Biochemist: Our target is a DRBM domain-containing protein from Weeksellaceae, possibly just one domain of it. The site spans several strands, with neighbouring loops and a helical face.

The target sequence is: MVADIEQLKQTIQAKGFRVEHYESPMQFNIIVQTKTGDHCFGEIFTGCNVNERIIIKNRACEKLKELIKQN

The starting binder is a 121-residue nanobody: QVQLQESGGGLVQAGGSLRLSCAASRSLSGAKVTNWYRQPPGMQRELVATINSDGRTYYADSVKGRFTISRDRARNTVYLQMNSLKPEDTGVYYCNALYPSYDPYGYLAYWGQGTQVTVSS

Predicted complex (target, then binder):
């Protein structure tokens, strides 16, 4: 599940994008530098249960995959 | 576009206090969250404090009870009051704001350039 994130980060970095990853009990964020700005994929965990945290991370992974397809 | 500028850093003795400011070129009321991060020498950036759009706050365990994040809506500025400073609080402090984007799962992240805080023993 989380293993996909590290592979996706490496792929994005290999394409020349700068990637920052921040994770704490209160936030999960992956920030990718693009021409139009720094896009954050993630969210504040405040009030989230374990299942909601999984959903948020899976959505971020799907957006990162879309970014990779666009080049 | 949002520009963020930190100020208020400096050299201070252990036990002292500093107040950092983060001024934004546009309203911070539009931001989902505003964060303070710090980067200790030779380490990665770490989250220190958060204030969300409804005013709720969160703090890293290492700063709870010593640091306070606050917002002045009239001045469009977020503050970090740092009391009882320790040498391990030394680092570059960055202001960060996350704004909604067209994508409901994504945000636009803006960073300041950082302000140095050095705490000597």
């Amino acid at each position: 599940m989380v293993a996909d994130i590290e592979q996706l980060k490496q792929t994005i970095q290999a394409k020349g994008f700068r990637v920052e990853h921040y994770e704490s009990p209160m936030q999960f964020n992956i920030i990718v530098q693009t021409k139009t700005g720094d896009h954050c994929f993630g969210e504040i965990f405040t009030g989230c249960n374990v299942n909601e945290r999984i959903i948020i991370k899976n959505r971020a992974c799907e957006k990162l995959k879309e970014l990779i397809k666009q080049n | 576009q949002v520009q963020l500028q930190e100020s208020g850093g400096g050299l201070v003795q252990a036990g002292g206090s500093l107040r950092l400011s983060c001024a934004a070129s546009r309203s911070l009321s539009g931001a989902k969250v505003t964060n303070w991060y710090r980067q200790p020498p030779g380490m990665q950036r770490e989250l220190v404090a958060t204030i969300n759009s409804d005013g709720r706050t969160y703090y890293a365990d290492s700063v709870k009870g010593r640091f306070t994040i606050s917002r002045d809506r009239a001045r469009n500025t977020v503050y970090l009051q740092m009391n009882s400073l320790k040498p391990e609080d030394t680092g570059v402090y960055y202001c960060n704001a996350l704004y909604p984007s067209y994508d409901p799962y994504g945000y636009l992240a803006y960073w300041g350039q950082g302000t140095q805080v050095t705490v000597s023993s």

Structural biologist: All the structures and binding changes here are computed, and none has been checked by experiment. Numbering runs sequentially along each chain, without an antibody scheme. Each variant is compared with the parent, the best design so far.

Biochemist: Does N35H+Y58I+L108Q+A109H improve, impair or maintain binding?

Structural biologist: It is predicted to impair it. These mutations span all three CDR loops, but neither design has a reliable pose, so contacts cannot explain the loss. We keep the starting design.

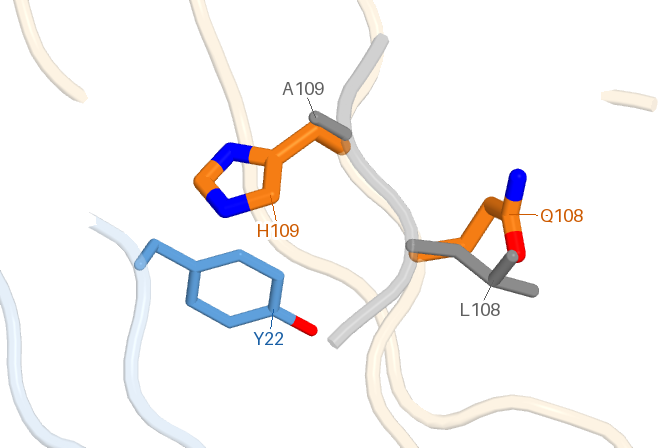
A109H and L108Q near target Tyr22, with old side chains gray, new ones orange and target residues blue. Here and below, any dashes link polar atoms that lie close in one sampled model; the text goes by what most predictions agree on, which may be fewer bonds.

Biochemist: Could L108R boost affinity?

Structural biologist: Yes, predicted binding improves, and this becomes the parent. A credible pose emerges, with Arg108 in CDR3 hydrogen-bonding to the backbone of target Thr36 and resting against target His39. Arginine's reach and polar tip may help seat the loop.

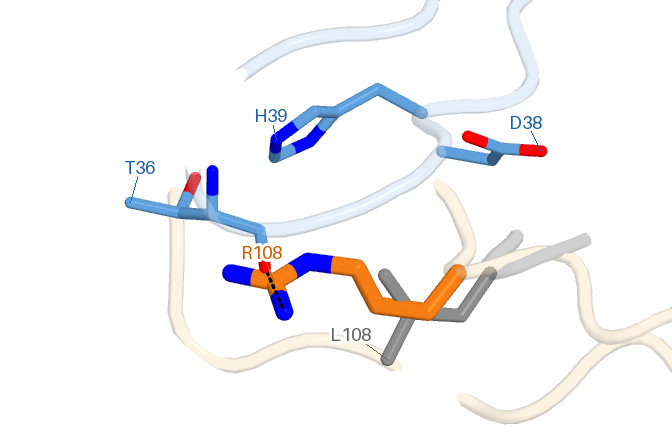
L108R beside target Thr36, Asp38 and His39.

Biochemist: Would you expect Y58N to bind less well than the parent?

Structural biologist: Yes, far weaker binding is expected. Tyr58 in CDR2 lies against target Thr46, and with asparagine the pose becomes uncertain. This parent seems to depend on packing supplied by the ring.

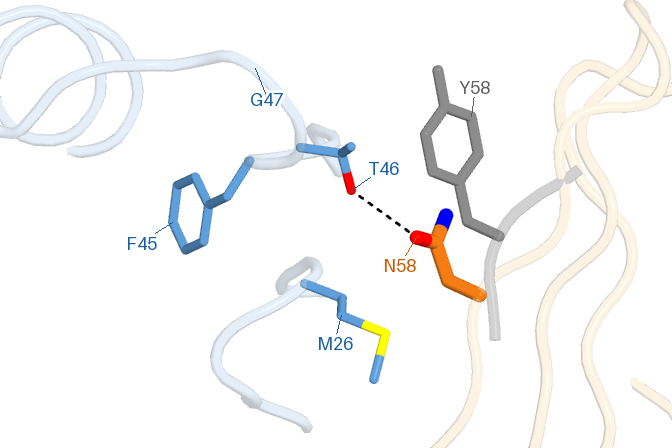
Y58N with target Met26, Phe45, Thr46 and Gly47.

Biochemist: How does Y58I+D103Y+R108Y+A109V affect the bound state?

Structural biologist: The modelled complex is strongly destabilised. In the parent, Tyr58 touches target Thr46, while binder Asp103, Arg108 and Ala109 hydrogen-bond to target His39, Thr36 and Asp38, respectively. The variant cannot be placed reliably, and no single mutation can be blamed.

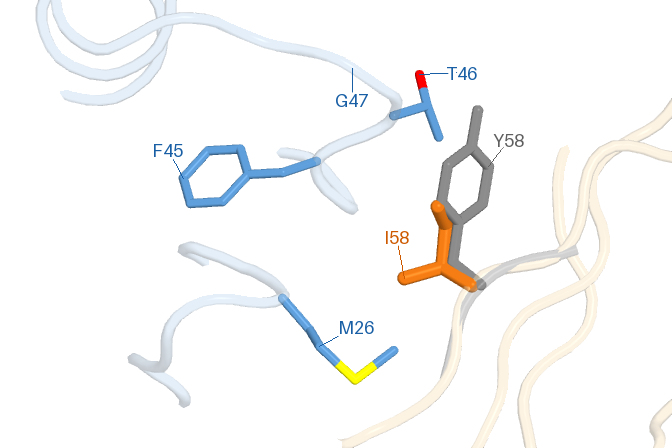
Y58I overlaid on the parent's pose, near target Met26, Phe45 and Thr46.

Biochemist: What is your estimate for G106Y?

Structural biologist: A large predicted improvement, which we carry forward. Gly106 only grazes target Cys40, whereas Tyr106 hydrogen-bonds to target His39 and packs against target His39, Phe41, Lys63 and Leu67. A side chain here probably covers surface that glycine leaves bare. Binder Asp103 also gains a salt bridge to target Lys63, although binder Tyr105 gives up some packing.

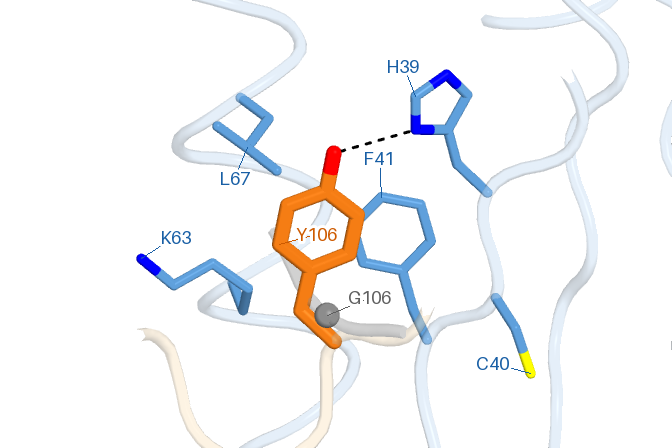
G106Y among target His39, Phe41, Lys63 and Leu67.

Biochemist: Could K32Y+V33S+D103E+Y106D strengthen binding?

Structural biologist: No, it is predicted to reduce it. Tyr32 replaces a salt bridge to target Glu43 with a hydrogen bond and packing, and Ser33 nearly loses touch with target Ile44. Glu103 and Asp106 both pair with target Lys63, but position 106 loses its hold on target His39. That loss or the missing salt bridge may contribute.

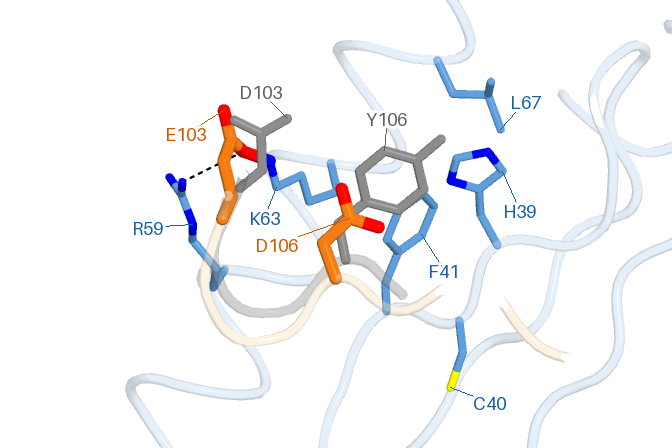
Y106D and D103E with target His39, Phe41 and Lys63.

Biochemist: Would you anticipate weaker binding from Y58N on the current parent?

Structural biologist: Yes, much weaker in the prediction. Again the ring against target Thr46 is removed and no dependable pose remains, so binder Tyr106 apparently cannot compensate.

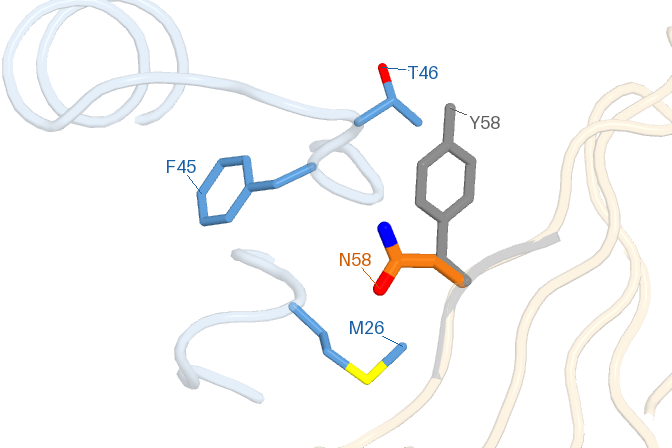
Y58N overlaid on the parent's pose, beside target Met26, Phe45 and Thr46.

Biochemist: How would you characterise the impact of Y107V?

Structural biologist: The computed complex is greatly destabilised, and its pose is unclear. Tyr107 pairs backbone to backbone with target Cys40 and hydrogen-bonds to target Glu43. Valine could in principle keep the backbone bond, which suggests that the tyrosine side chain itself matters.

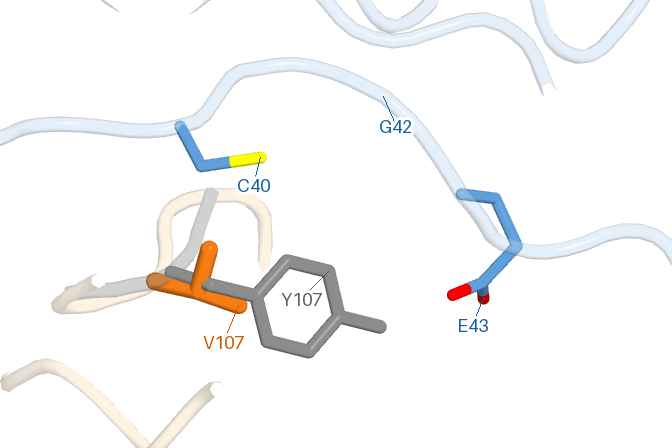
Y107V overlaid on the parent's pose, with target Cys40, Gly42 and Glu43.

Biochemist: Does V33S+Y102G+D103E+R108W help, hurt or change nothing?

Structural biologist: It is predicted to help, and all four mutations enter the parent. Arg108 by now only brushes target Asp38, whereas Trp108 lies across target Gly37, Asp38 and His39. Glu103 keeps the salt bridge to target Lys63, though near the like charge of target Glu66. Ser33 loosens contact with target Ile44, and binder position 102 has no lasting contact either way. The broad indole covering a strand is a plausible cause, but is not tested alone.

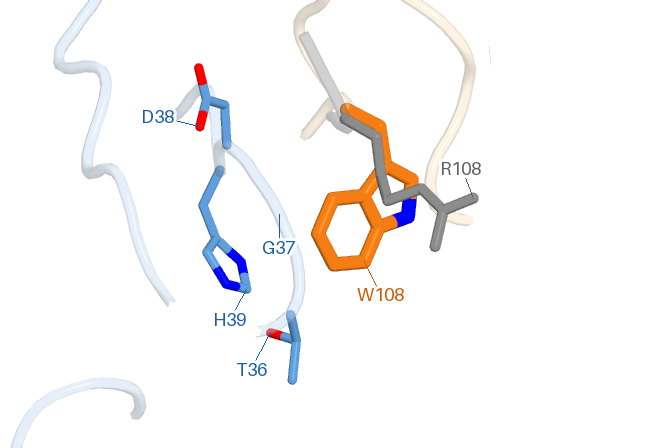
R108W beside target Gly37, Asp38 and His39.

Biochemist: Could Y59V+E103H+Y105H raise affinity?

Structural biologist: No, predicted binding stays about level, so the parent stands. His103 trades the salt bridge to target Lys63 for a hydrogen bond. His105 keeps the backbone bond to target Gly42 and adds a hydrogen bond to target Glu43, while Val59 loses a marginal contact with target Met26. Gains and losses may cancel.

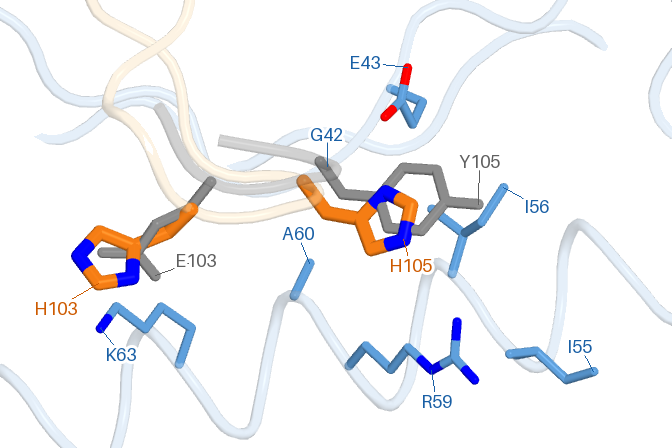
Y105H and E103H with target Gly42, Glu43 and Lys63.

Biochemist: Should L98E+Y105F+Y106H bind less well than the parent?

Structural biologist: Yes, weaker binding is anticipated. The mutated positions keep their contacts, but elsewhere binder Arg45, Leu47 and Tyr58 lose contacts with target Tyr22, Ile44 and Thr46, respectively. Glu98 puts a charge against target Cys40, where leucine offers nonpolar packing. That may be costly, though the cause is not isolated.

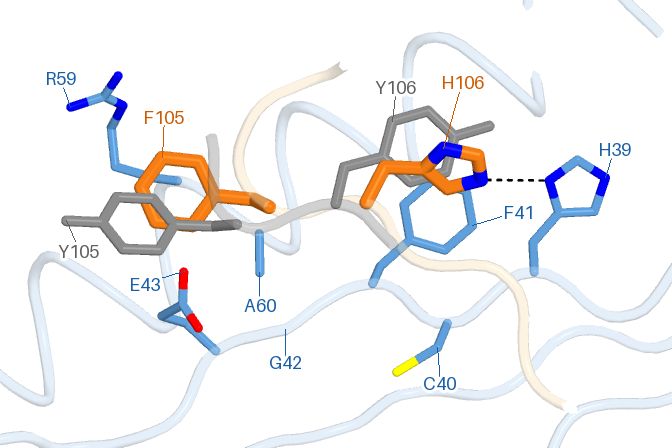
Y105F and Y106H near target His39, Phe41, Gly42 and Glu43.

Biochemist: What does Y58L+Y105T+Y106E do to the bound state?

Structural biologist: Its predicted stability is about the same, and we keep the parent. Leu58 packs against target Thr46 and adds target Met26. Thr105 retains the backbone bond to target Gly42 but leaves target Ile56. Glu106 loses target His39, yet still meets target Phe41 and gains a salt bridge to target Lys63, perhaps in compensation.

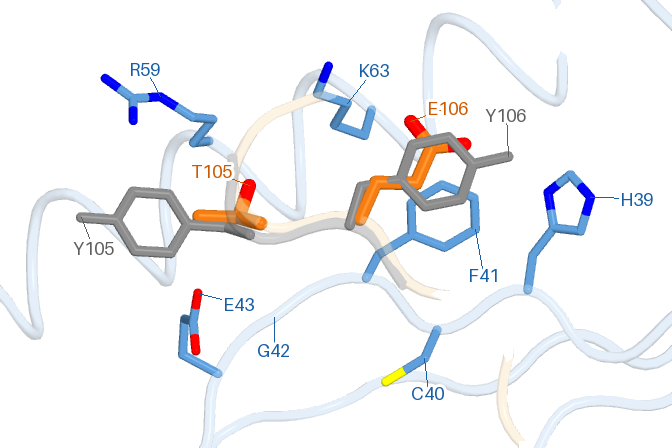
Y105T and Y106E with target Phe41, Gly42 and Lys63.

Biochemist: Is N52A likely to improve, impair or maintain binding?

Structural biologist: It is predicted to maintain it, and is not adopted. Asn52 only skims target Thr46, and Ala52 only skims target Met26 and Ile44. The pose shifts, with target Gln27 hydrogen-bonding to binder Ser33 and Asn35 instead of Tyr37, apparently an even exchange.

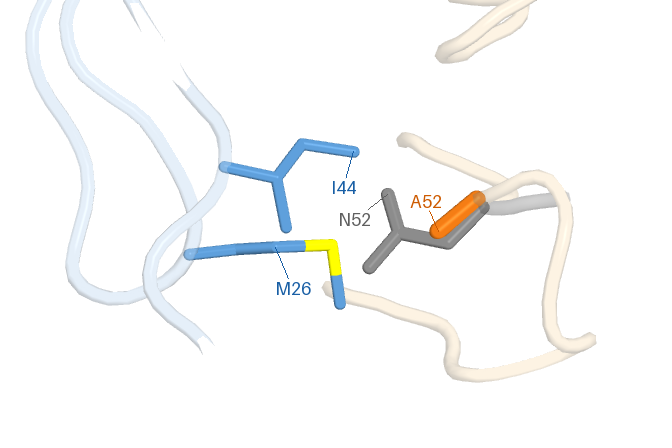
N52A near target Met26 and Ile44, with the parent overlaid on the variant's pose.

Biochemist: Could P104A tighten binding?

Structural biologist: No, computed binding hardly moves, so Pro104 stays. Either residue makes only glancing contact with target Arg59, and the loop seems not to need proline's rigidity.

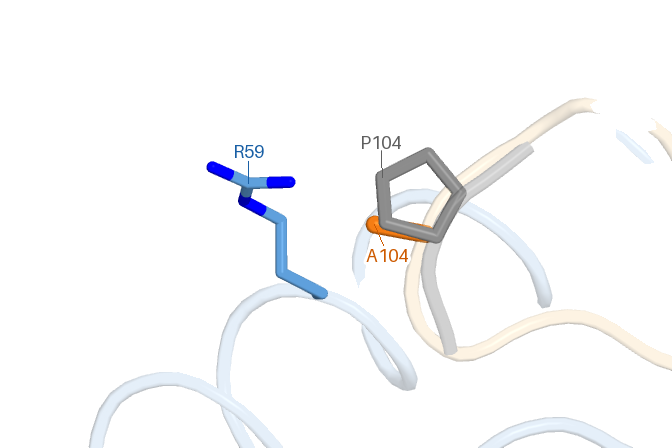
P104A beside target Arg59.

Biochemist: Would you expect Y105F to weaken binding?

Structural biologist: No, comparable binding is expected, and the parent is unchanged. Phe105 keeps the backbone bond to target Gly42 and the packing against target Glu43, Ile56 and Arg59. The hydroxyl looks dispensable.

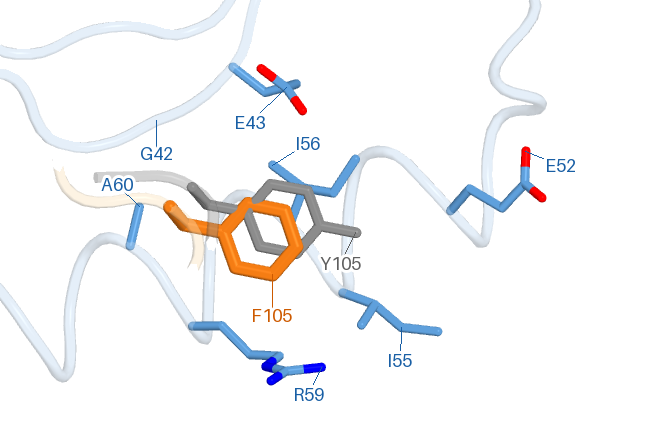
Y105F among target Gly42, Glu43, Ile56 and Arg59.

Biochemist: How does the bound state respond to N52Q+D54G+Y58N?

Structural biologist: It is stabilised in the model, and this becomes the parent. The longer Gln52 now packs against target Thr46, as does binder Arg56. Asn58 keeps contact with target Thr46, adds target Met26 and hydrogen-bonds to the backbone of target Phe45. Binder position 54 has no persistent contact before or after. Y58N alone is very damaging in the predictions for two earlier parents, so its fit probably depends on the accompanying or intervening mutations.

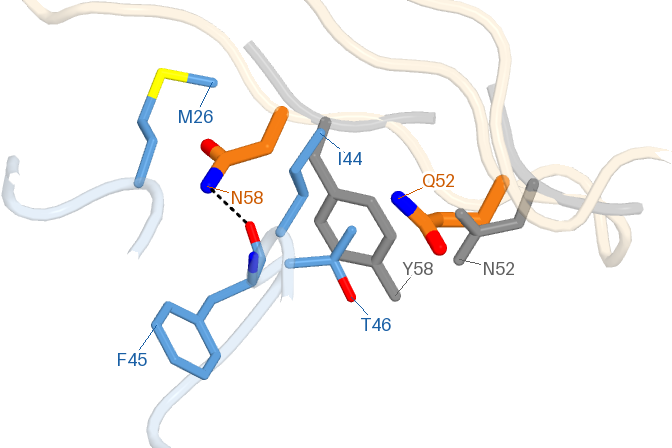
Y58N and N52Q with target Met26, Ile44, Phe45 and Thr46.

Biochemist: What is your estimate for Y105G?

Structural biologist: Predicted binding is roughly maintained, and the parent stays. Gly105 loses a hydrogen bond to target Glu52 and packing against target Glu52 and Ile56, but preserves the backbone bond to target Gly42. This position seems to contribute mainly through its backbone.

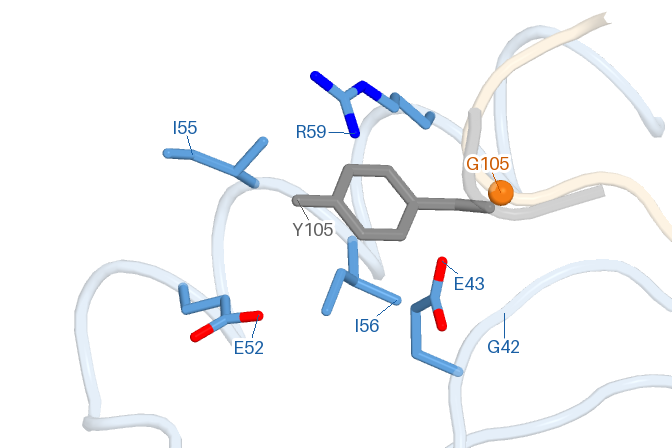
Y105G near target Gly42, Glu52 and Ile56.

Biochemist: Which design is best overall?

Structural biologist: The one carrying V33S+N52Q+D54G+Y58N+Y102G+D103E+G106Y+L108W. It has a confidently modelled interface and is predicted to bind far better than the start.

Its sequence is: QVQLQESGGGLVQAGGSLRLSCAASRSLSGAKSTNWYRQPPGMQRELVATIQSGGRTNYADSVKGRFTISRDRARNTVYLQMNSLKPEDTGVYYCNALYPSGEPYYYWAYWGQGTQVTVSS

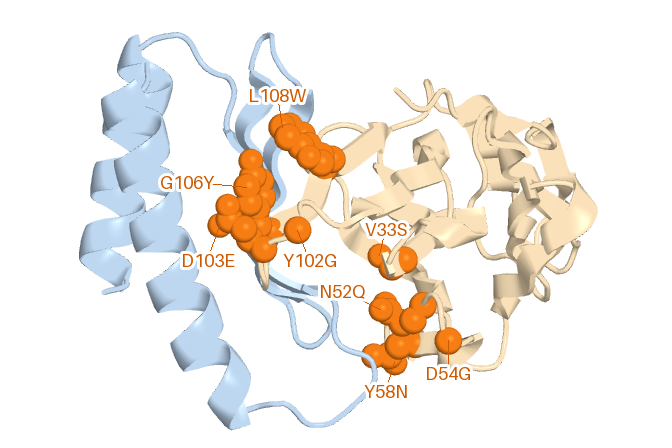
The final complex, with the target pale blue, the binder pale orange and side chains that differ from the start as orange spheres.

Biochemist: So what does this target want from a binder?

Structural biologist: The predictions favor a CDR3 running along the target's strand, with binder positions 105, 107 and 109 bonded backbone to backbone with target Gly42, Cys40 and Asp38. They favor tyrosine at 107 and a side chain at 106 that reaches target Phe41, with tyrosine best supported. Trp108 over target Gly37 to His39 belongs to a favorable combination, while binder side chains at 104 and 105 matter little.

Around that core, the best model has binder Lys32 and Glu103 pairing with target Glu43 and Lys63, nonpolar Leu98 against target Cys40 and Ile44, and framework Tyr37, Arg45 and Trp111 around target Tyr22. CDR2 covers target Thr46, using tyrosine at 58 or, in suitable combinations, leucine or asparagine. The predictions argue against valine at 107, against introducing Asn58 without its companion mutations and, more tentatively, against a charge at 98 or losing the Lys32 salt bridge.